An arginine on a helix lay at the heart of the site on the FtsK gamma domain protein from Eikenella corrodens, the target of this nanobody design. All structures and binding effects described here were computed, and none came from an experiment.

Target sequence: MSVKEQTKQAALEFIRLPENHSGITISKLQRALRIGYAEAASILDELEDEGVVSCTDIDFRRHLITKEAT

Starting nanobody: QVQLVESGGGLVQAGGSLRLSCAASGRTSSTYSMGWFRQAQGKEREFVATIFGFSDITYYTNSVKGRFTISRDDATNTVYLQMNSLKPEDTAIYYCAAESLDIPGYLDSPSAYSYWGQGTQVTVSS

Here is the predicted structure of the unmutated complex.
Amino acid sequence: MSVKEQTKQAALEFIRLPENHSGITISKLQRALRIGYAEAASILDELEDEGVVSCTDIDFRRHLITKEAT
Amino acid sequence: QVQLVESGGGLVQAGGSLRLSCAASGRTSSTYSMGWFRQAQGKEREFVATIFGFSDITYYTNSVKGRFTISRDDATNTVYLQMNSLKPEDTAIYYCAAESLDIPGYLDSPSAYSYWGQGTQVTVSS
Repeated sequence: MSVKEQTKQAALEFIRLPENHSGITISKLQRALRIGYAEAASILDELEDEGVVSCTDIDFRRHLITKEAT
Repeated sequence: QVQLVESGGGLVQAGGSLRLSCAASGRTSSTYSMGWFRQAQGKEREFVATIFGFSDITYYTNSVKGRFTISRDDATNTVYLQMNSLKPEDTAIYYCAAESLDIPGYLDSPSAYSYWGQGTQVTVSS
């Protein structure tokens, strides 16, 4: 598994924490994983393309898409 | 298909310890997150602890932090819950759960887990 794929998996595990029920921002993911803005934004864009997280809301938050929401 | 079998429950005095085991069989993956939930009589099933499949990082509900420890043995596909300093409010049926790889959910939500064990009773007397 590449370093990029490892970082994406770590991001997904973080997003799934109960503290993120209110949503995830690029900056919150940056702080949690200690990665740059562009990398955090790219990971969230990829997760959105895969149907894992929502598009950005008015407060710049993305939400995990769950079986209950779909 | 994954089957989960819990063991290690029982009756213990307050302040005591128990170690729960959850043996997974069938088609398992080291990338599955696995966790423990509990259900007290008359209450909804609640999240206790989980161990991430990828990173092996652990997460606990606040009421058990510092008292419970979740761990995993990949060689035997077994997850453990070491329960120390047990209290009467820990009395519940404890369920082992394993996530589905289809659509991830929040770790504290039962809907994130597709596979469940039968449960093991833990009773803590005062």

Numbering ran sequentially along each chain, with no antibody scheme. In the starting model, that arginine, target Arg16, formed a salt bridge with Glu99 of the binder's CDR3 and hydrogen bonds with the backbone of Gly105 and Leu107 in the same loop. Binder Tyr106 lay among target Arg16, Asn20, His21, Leu64 and Thr66, while CDR2 ran along the target helix and hydrogen-bonded to its Glu13. Each step made one or more swaps in the reference, meaning the best nanobody so far, and was compared with it.

Step 1 swapped leucine 107 to asparagine and aspartate 108 to serine, and predicted affinity decreased sharply. Binder Leu107 had rested on target Arg16, and Asp108 had touched target Pro18 and hydrogen-bonded to His21. The variant could not be placed reliably, so the loss of those contacts was only a possible cause.

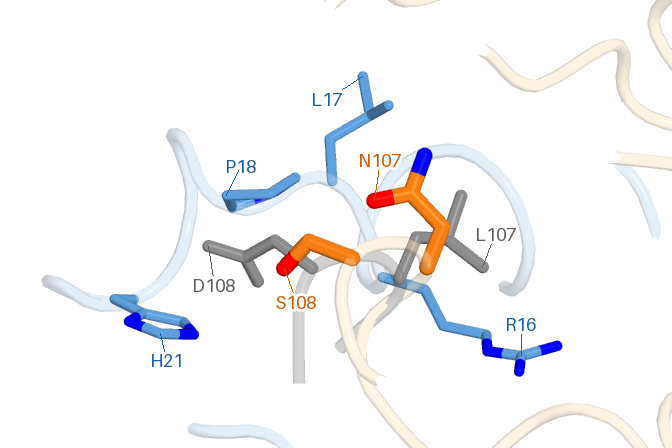
Leucine 107 to asparagine and aspartate 108 to serine, with old side chains gray, new ones orange, and target Arg16, Pro18 and His21 blue. Each close-up shows one of several predicted models, with close polar atoms joined by dashes; the discussion ignores those that don't recur across predictions.

Step 2, leucine 107 to valine, increased predicted affinity and became the reference. Valine kept the backbone hydrogen bond and packing with target Arg16 and added contact with target Pro18. Its shorter, beta-branched side chain may have fitted more snugly where the target helix gave way to a loop.

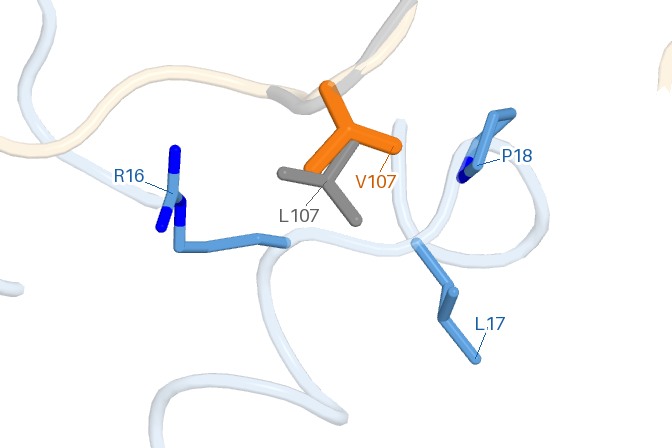
Leucine 107 to valine, beside target Arg16, Leu17 and Pro18.

With glycine 105 to proline and valine 107 to tyrosine, step 3 was predicted to bind far worse. Both positions kept their backbone bonds to target Arg16. The tyrosine gained a further bond to Arg16 and reached target Glu13, but left Pro18. Either its bulk or the rigidity of proline could have strained the loop.

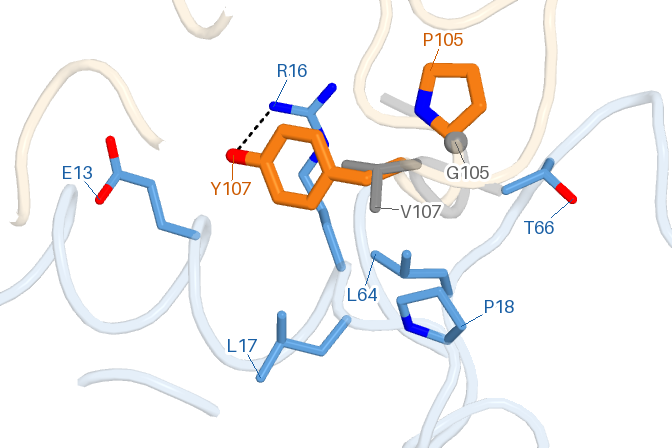
Glycine 105 to proline and valine 107 to tyrosine, near target Glu13, Arg16 and Pro18.

In step 4, tyrosine 59 to alanine left predicted affinity about the same and was not kept. The ring had covered target Leu17 and Pro18, whereas alanine only grazed Leu17, which suggested that this packing contributed little.

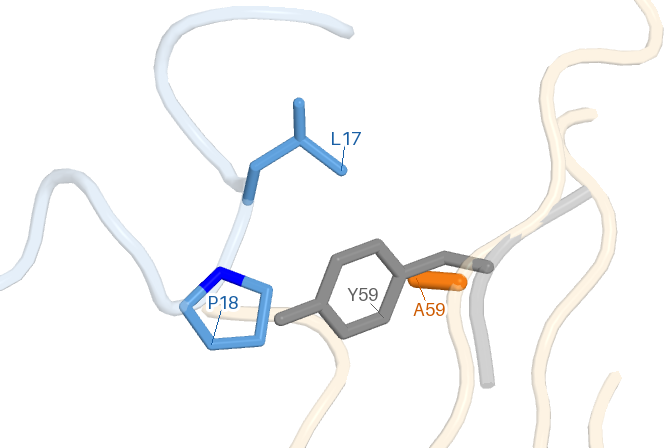
Tyrosine 59 to alanine, opposite target Leu17 and Pro18.

Step 5 combined glycine 53 to serine with tyrosine 106 to phenylalanine; the design was predicted to bind better, and both swaps were carried forward. Position 53 went from faint contact with target Glu13 to a backbone hydrogen bond with it. Binder Phe106 kept the tyrosine's packing partners but, lacking the hydroxyl, gave up bonds to the backbone of target Asn20 and Leu64. Binder Phe54 also lost contact with target Gln6. The hydroxyl appeared dispensable, although neither swap could be credited alone.

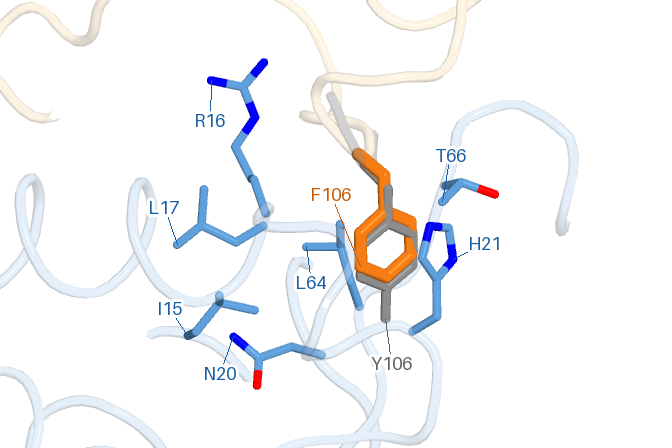
Tyrosine 106 to phenylalanine, among target Arg16, Asn20, His21, Leu64 and Thr66.

Serine 55 to threonine, phenylalanine 106 to threonine and serine 111 to arginine brought a large decrease in predicted affinity in step 6. Binder Ser55 had hydrogen-bonded to target Glu13, Phe106 had filled the pocket beside target Arg16, and Ser111 had brushed target Lys67 and Glu68. No dependable model of the new complex emerged. Loss of the ring was a plausible cause, but was not isolated.

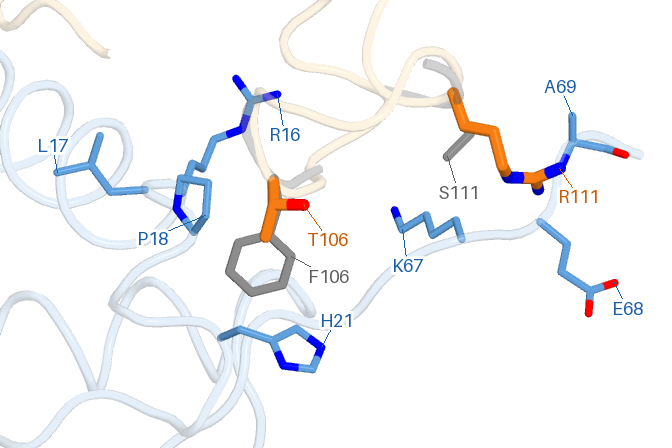
Phenylalanine 106 to threonine and serine 111 to arginine, with target Arg16, His21, Lys67 and Glu68.

Step 7 changed phenylalanine 54 to tyrosine, serine 55 to glycine and aspartate 102 to serine, and was predicted to bind worse. The tyrosine gained a hydrogen bond to target Gln6 but left Ala10 and Glu13, and binder positions 53, 54 and 55 all lost their bonds to that glutamate. Binder Ser102 only skimmed target Lys67, where aspartate had made no lasting contact. Releasing the carboxylate from its cluster of hydrogen bonds probably cost more than the new bond returned.

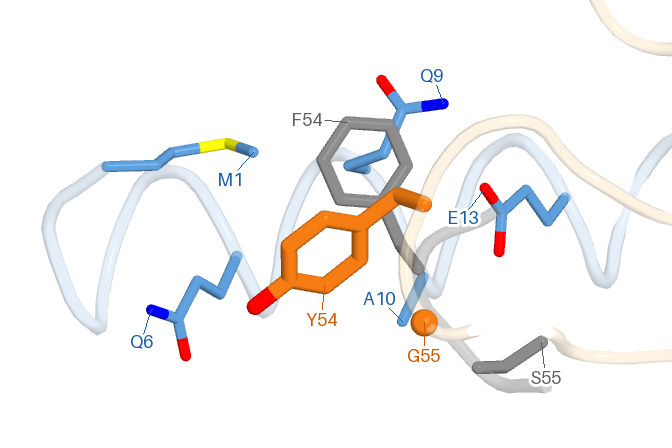
Phenylalanine 54 to tyrosine and serine 55 to glycine, along target Gln6, Gln9, Ala10 and Glu13.

Glycine 105 to leucine, in step 8, decreased predicted affinity. The backbone bond to target Arg16 survived and the leucine reached target Thr66, while binder Ser55 and Val107 gained contact with target Ala10 and Leu17, respectively. These contacts did not explain the decrease.

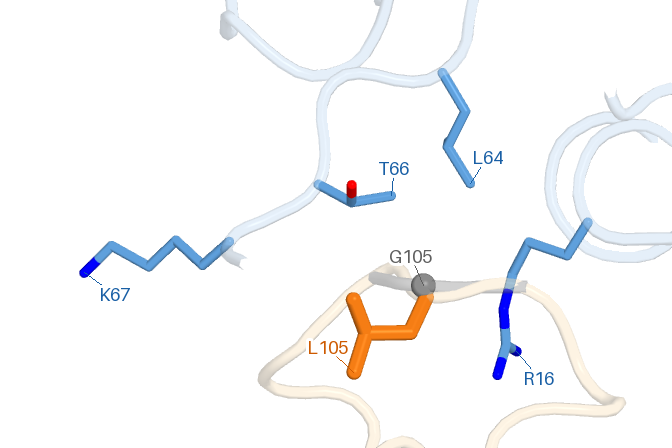
Glycine 105 to leucine, near target Arg16, Leu64 and Thr66.

Step 9, proline 104 to threonine, made no appreciable difference to predicted affinity, so the reference stood. Proline had lain against target Leu12 and Val52; threonine instead met Leu64 and formed a backbone-to-backbone bond with Lys67. Binder Ile103 gained contact with target Glu68 and Ala69, and binder Ser111 bonded to the Ala69 backbone. Trading hydrophobic contacts for a hold on the target's terminal loop seemed to come out even.

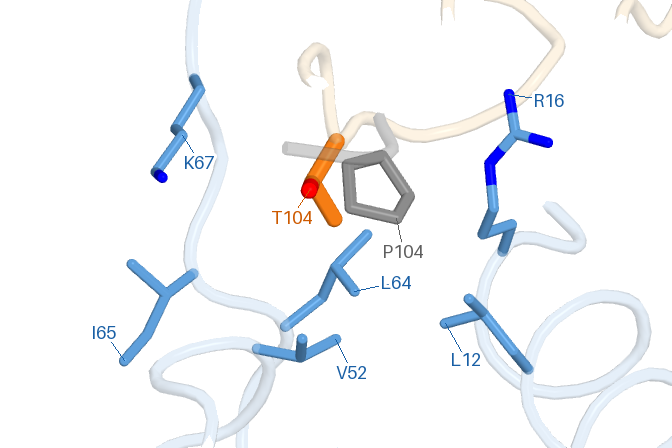
Proline 104 to threonine, with target Leu12, Val52, Leu64 and Lys67.

After glutamate 99 to leucine, phenylalanine 106 to tyrosine and valine 107 to leucine in step 10, predicted affinity decreased steeply. The salt bridge to target Arg16 became simple packing. Binder Tyr106 bonded to the backbone of target Asn20 but lost Thr66, and binder Leu107 added target Leu17 to valine's contacts. New bonds elsewhere to target Glu13 and Arg16 did not compensate. Removing the charge pair and undoing step 2 may both have contributed.

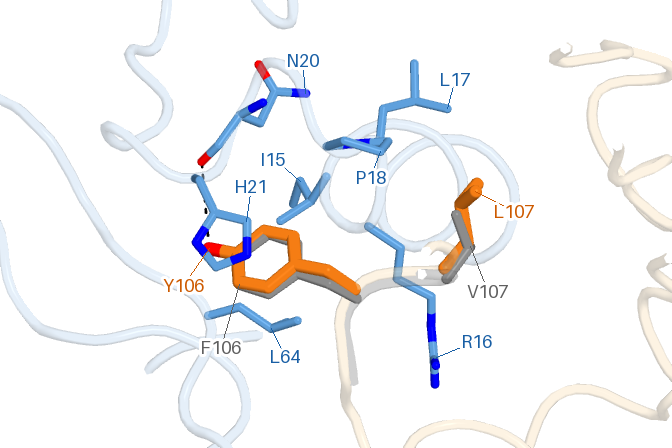
Phenylalanine 106 to tyrosine and valine 107 to leucine, beside target Arg16, Leu17, Pro18 and Asn20.

Step 11 paired phenylalanine 106 to tryptophan with aspartate 108 to serine and was predicted to bind worse. The larger ring kept all of phenylalanine's partners and added target Leu17. Serine, however, lost aspartate's hydrogen bond to target His21 and most of its contact with Pro18. That loss or crowding by the indole could have been responsible.

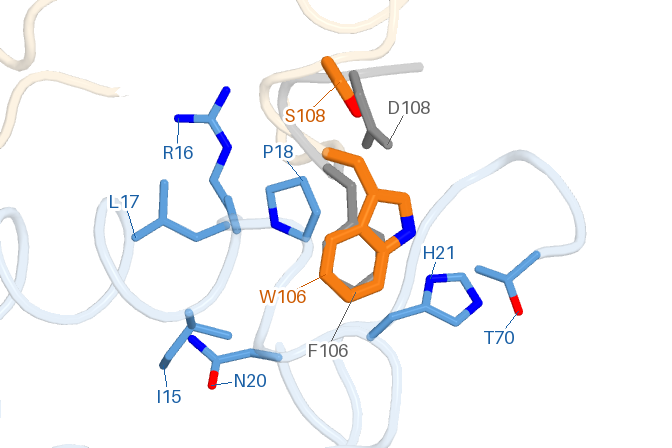
Phenylalanine 106 to tryptophan and aspartate 108 to serine, near target Arg16, Pro18 and His21.

In step 12, phenylalanine 106 to valine caused a large decrease in predicted affinity. Where the ring had packed against target Arg16, Asn20, His21, Leu64 and Thr66, valine scarcely reached Arg16 and Leu64. This single swap tied the loss to position 106 and suggested that hydrophobicity was not enough: the pocket seemed to need the reach and flat face of a ring.

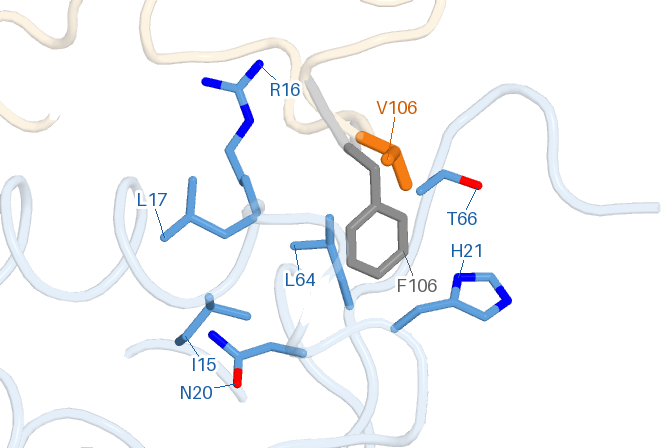
Phenylalanine 106 to valine, among target Arg16, His21, Leu64 and Thr66.

Step 13, with serine 33 to asparagine, serine 55 to alanine and phenylalanine 106 to glutamate, was predicted to bind far worse. Its placement on the target was too uncertain to read contacts from. Binder Ser33 had only brushed target Glu13 and Arg16, but the other swaps removed a hydroxyl that bonded to Glu13 and replaced the pocket's ring with a charge, either of which could have been costly.

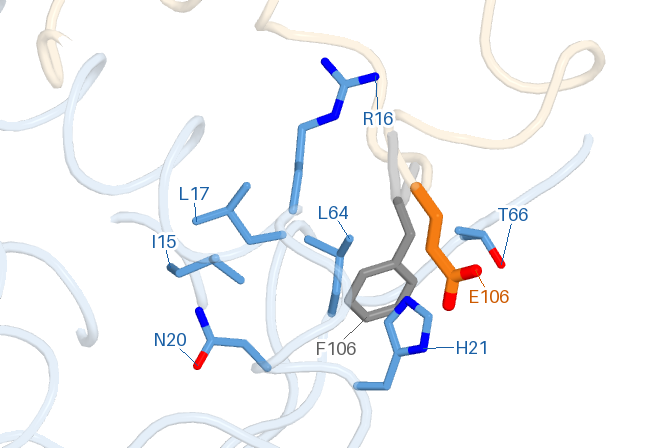
Phenylalanine 106 to glutamate, with target Arg16, Asn20, His21 and Leu64.

Step 14 swapped phenylalanine 52 to glycine, isoleucine 103 to valine and proline 104 to threonine; predicted affinity increased, and this design became the reference. Position 52 gave up its packing on target Glu13 and Leu17, while binder Ile57 settled against target Phe14 and Leu17, and binder Ser55 against target Ala10. In CDR3, Val103 rested on target Ala69, where isoleucine had only grazed Ile65 and Lys67. Binder Thr104 exchanged proline's hydrophobic contacts for hydrogen bonds to the backbone of target Ile65 and Lys67, a good use of a hydroxyl beside an exposed loop. Since threonine alone had been neutral in step 9, the gain apparently required at least one of the other swaps.

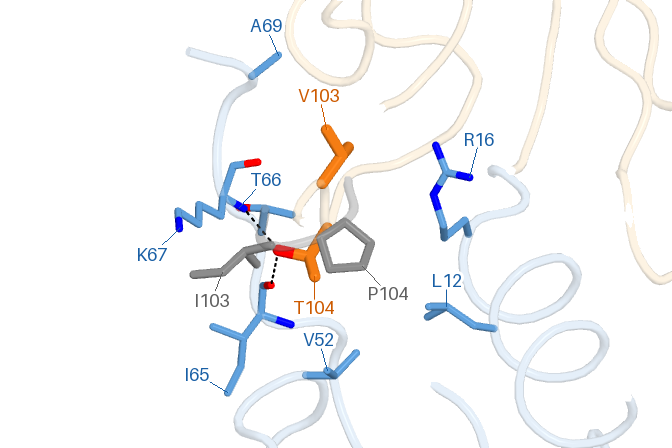
Isoleucine 103 to valine and proline 104 to threonine, beside target Ile65, Lys67 and Ala69.

Phenylalanine 54 to proline and aspartate 102 to asparagine decreased predicted affinity in step 15. The ring had spanned target Met1, Gln6, Gln9, Ala10 and Glu13. Proline touched only Gln9 and, having no amide hydrogen, could not donate a backbone bond to Glu13. Position 102 stayed in faint contact with target Lys67, making the proline the likelier cause.

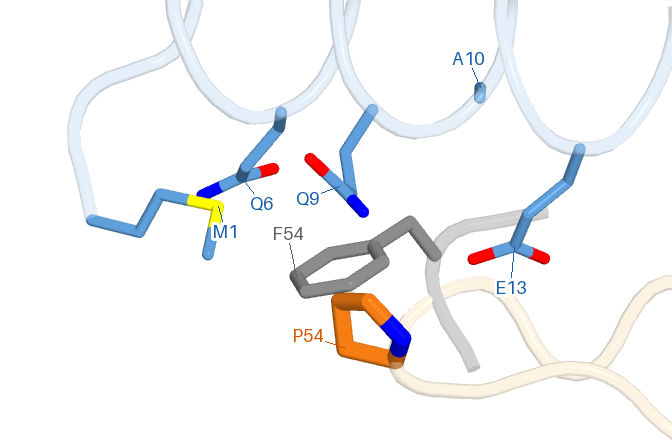
Phenylalanine 54 to proline, along target Met1, Gln6, Gln9, Ala10 and Glu13.

Step 16 changed tyrosine 32 to aspartate and glutamate 99 to methionine, with predicted affinity essentially unchanged, and neither swap was kept. Methionine lay against target Arg16 without the salt bridge. Binder Asp32 gave up tyrosine's contact with target Gln9 and formed its own bridge to Arg16, though close to the like charge of target Glu13. The arginine's acidic partner could apparently come from either CDR1 or CDR3.

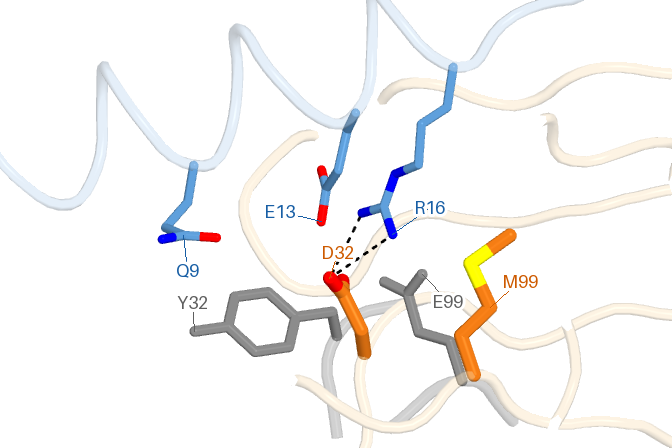
Tyrosine 32 to aspartate and glutamate 99 to methionine, around target Gln9, Glu13 and Arg16.

Step 17 applied glycine 105 to leucine to the current reference; it was predicted to bind about equally well and was not retained. Leucine kept the backbone bond to target Arg16 and lay along Thr66, Lys67 and Glu68, while binder Ile57 lost target Leu17. The contrast with step 8 suggested that the swaps of step 14 had made a side chain here easier to accommodate.

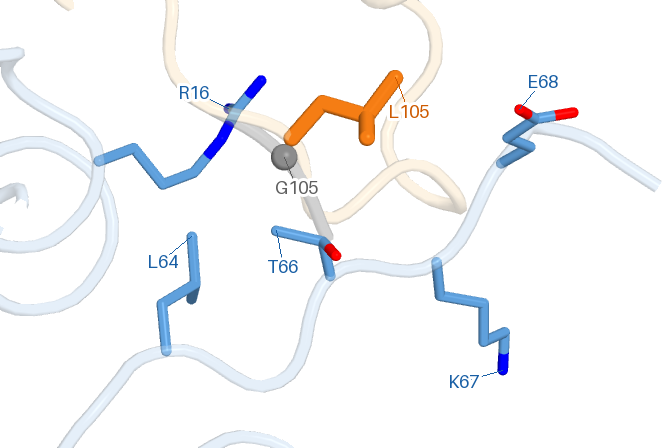
Glycine 105 to leucine, with target Arg16, Thr66, Lys67 and Glu68.

With tyrosine 32 to isoleucine and glycine 52 to glutamate in step 18, predicted affinity decreased greatly. The tyrosine had touched target Gln9, and the glycine had sat at the edge of target Glu13. A new carboxylate there might have repelled Glu13, but no reliable model was available to support that idea.

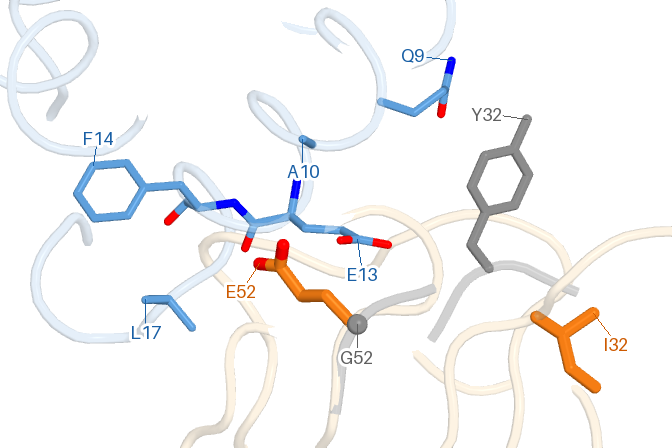
Tyrosine 32 to isoleucine and glycine 52 to glutamate, overlaid on the reference pose near target Gln9, Glu13 and Leu17.

In step 19, phenylalanine 106 to tyrosine left predicted affinity about level, and phenylalanine stayed. Tyrosine packed against target Arg16, His21, Leu64 and Thr66, lost Asn20 and made no hydrogen bond. Either ring seemed to serve in this setting, a further reason not to credit the gain in step 5 to phenylalanine alone.

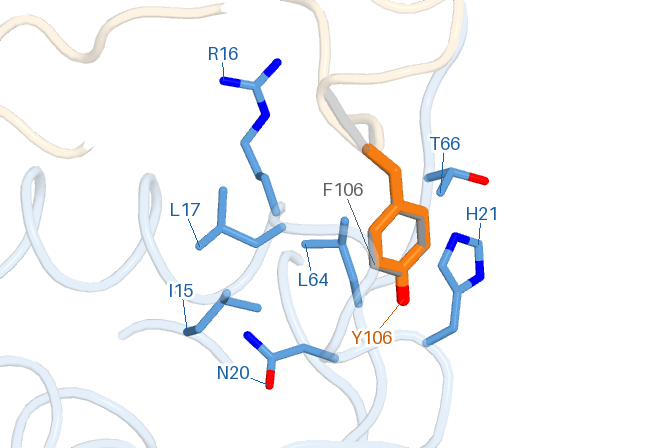
Phenylalanine 106 to tyrosine, among target Arg16, Asn20, His21, Leu64 and Thr66.

The best design was the one from step 14, carrying Gly52, Ser53, Val103, Thr104, Phe106 and Val107. It was predicted to bind far better than the starting nanobody, and its interface was modelled with confidence.

Final nanobody: QVQLVESGGGLVQAGGSLRLSCAASGRTSSTYSMGWFRQAQGKEREFVATIGSFSDITYYTNSVKGRFTISRDDATNTVYLQMNSLKPEDTAIYYCAAESLDVTGFVDSPSAYSYWGQGTQVTVSS

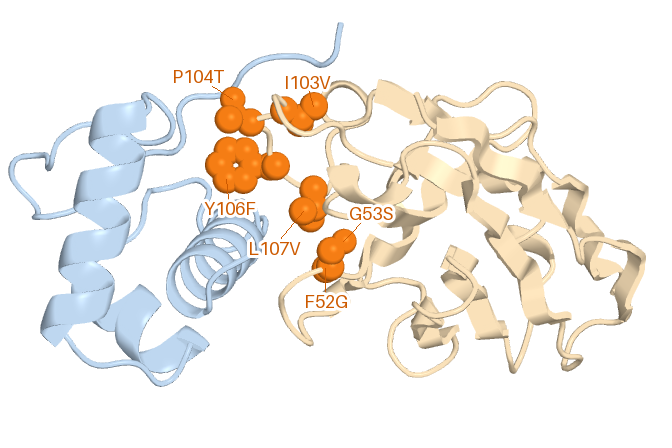
The whole final complex, with the target pale blue, the binder pale orange and side chains that differ from the start as orange spheres.

Overall, the predictions favored a binder that surrounded target Arg16. That meant phenylalanine or tyrosine at binder position 106, backbone hydrogen bonds from 105 and 107, a compact valine at 107, and a nearby acid such as Glu99. On the same helix, they favored hydrogen bonds from binder positions 53 to 55 to target Glu13, with the Phe54 ring lying across the surface. Binder Gly52, Val103 and Thr104 were favored as a set, with the threonine bonded to the backbone of the target's terminal loop, whereas binder Tyr59 appeared dispensable.

The clearest thing to avoid was a small side chain in place of the ring at 106. Designs that disrupted the bonds to target Glu13, put an acid at binder position 52 or replaced binder Asp108 with serine were also predicted to bind worse, though those swaps always came with others. Extra bulk at binder positions 105 to 107 often added contacts, but never increased predicted affinity.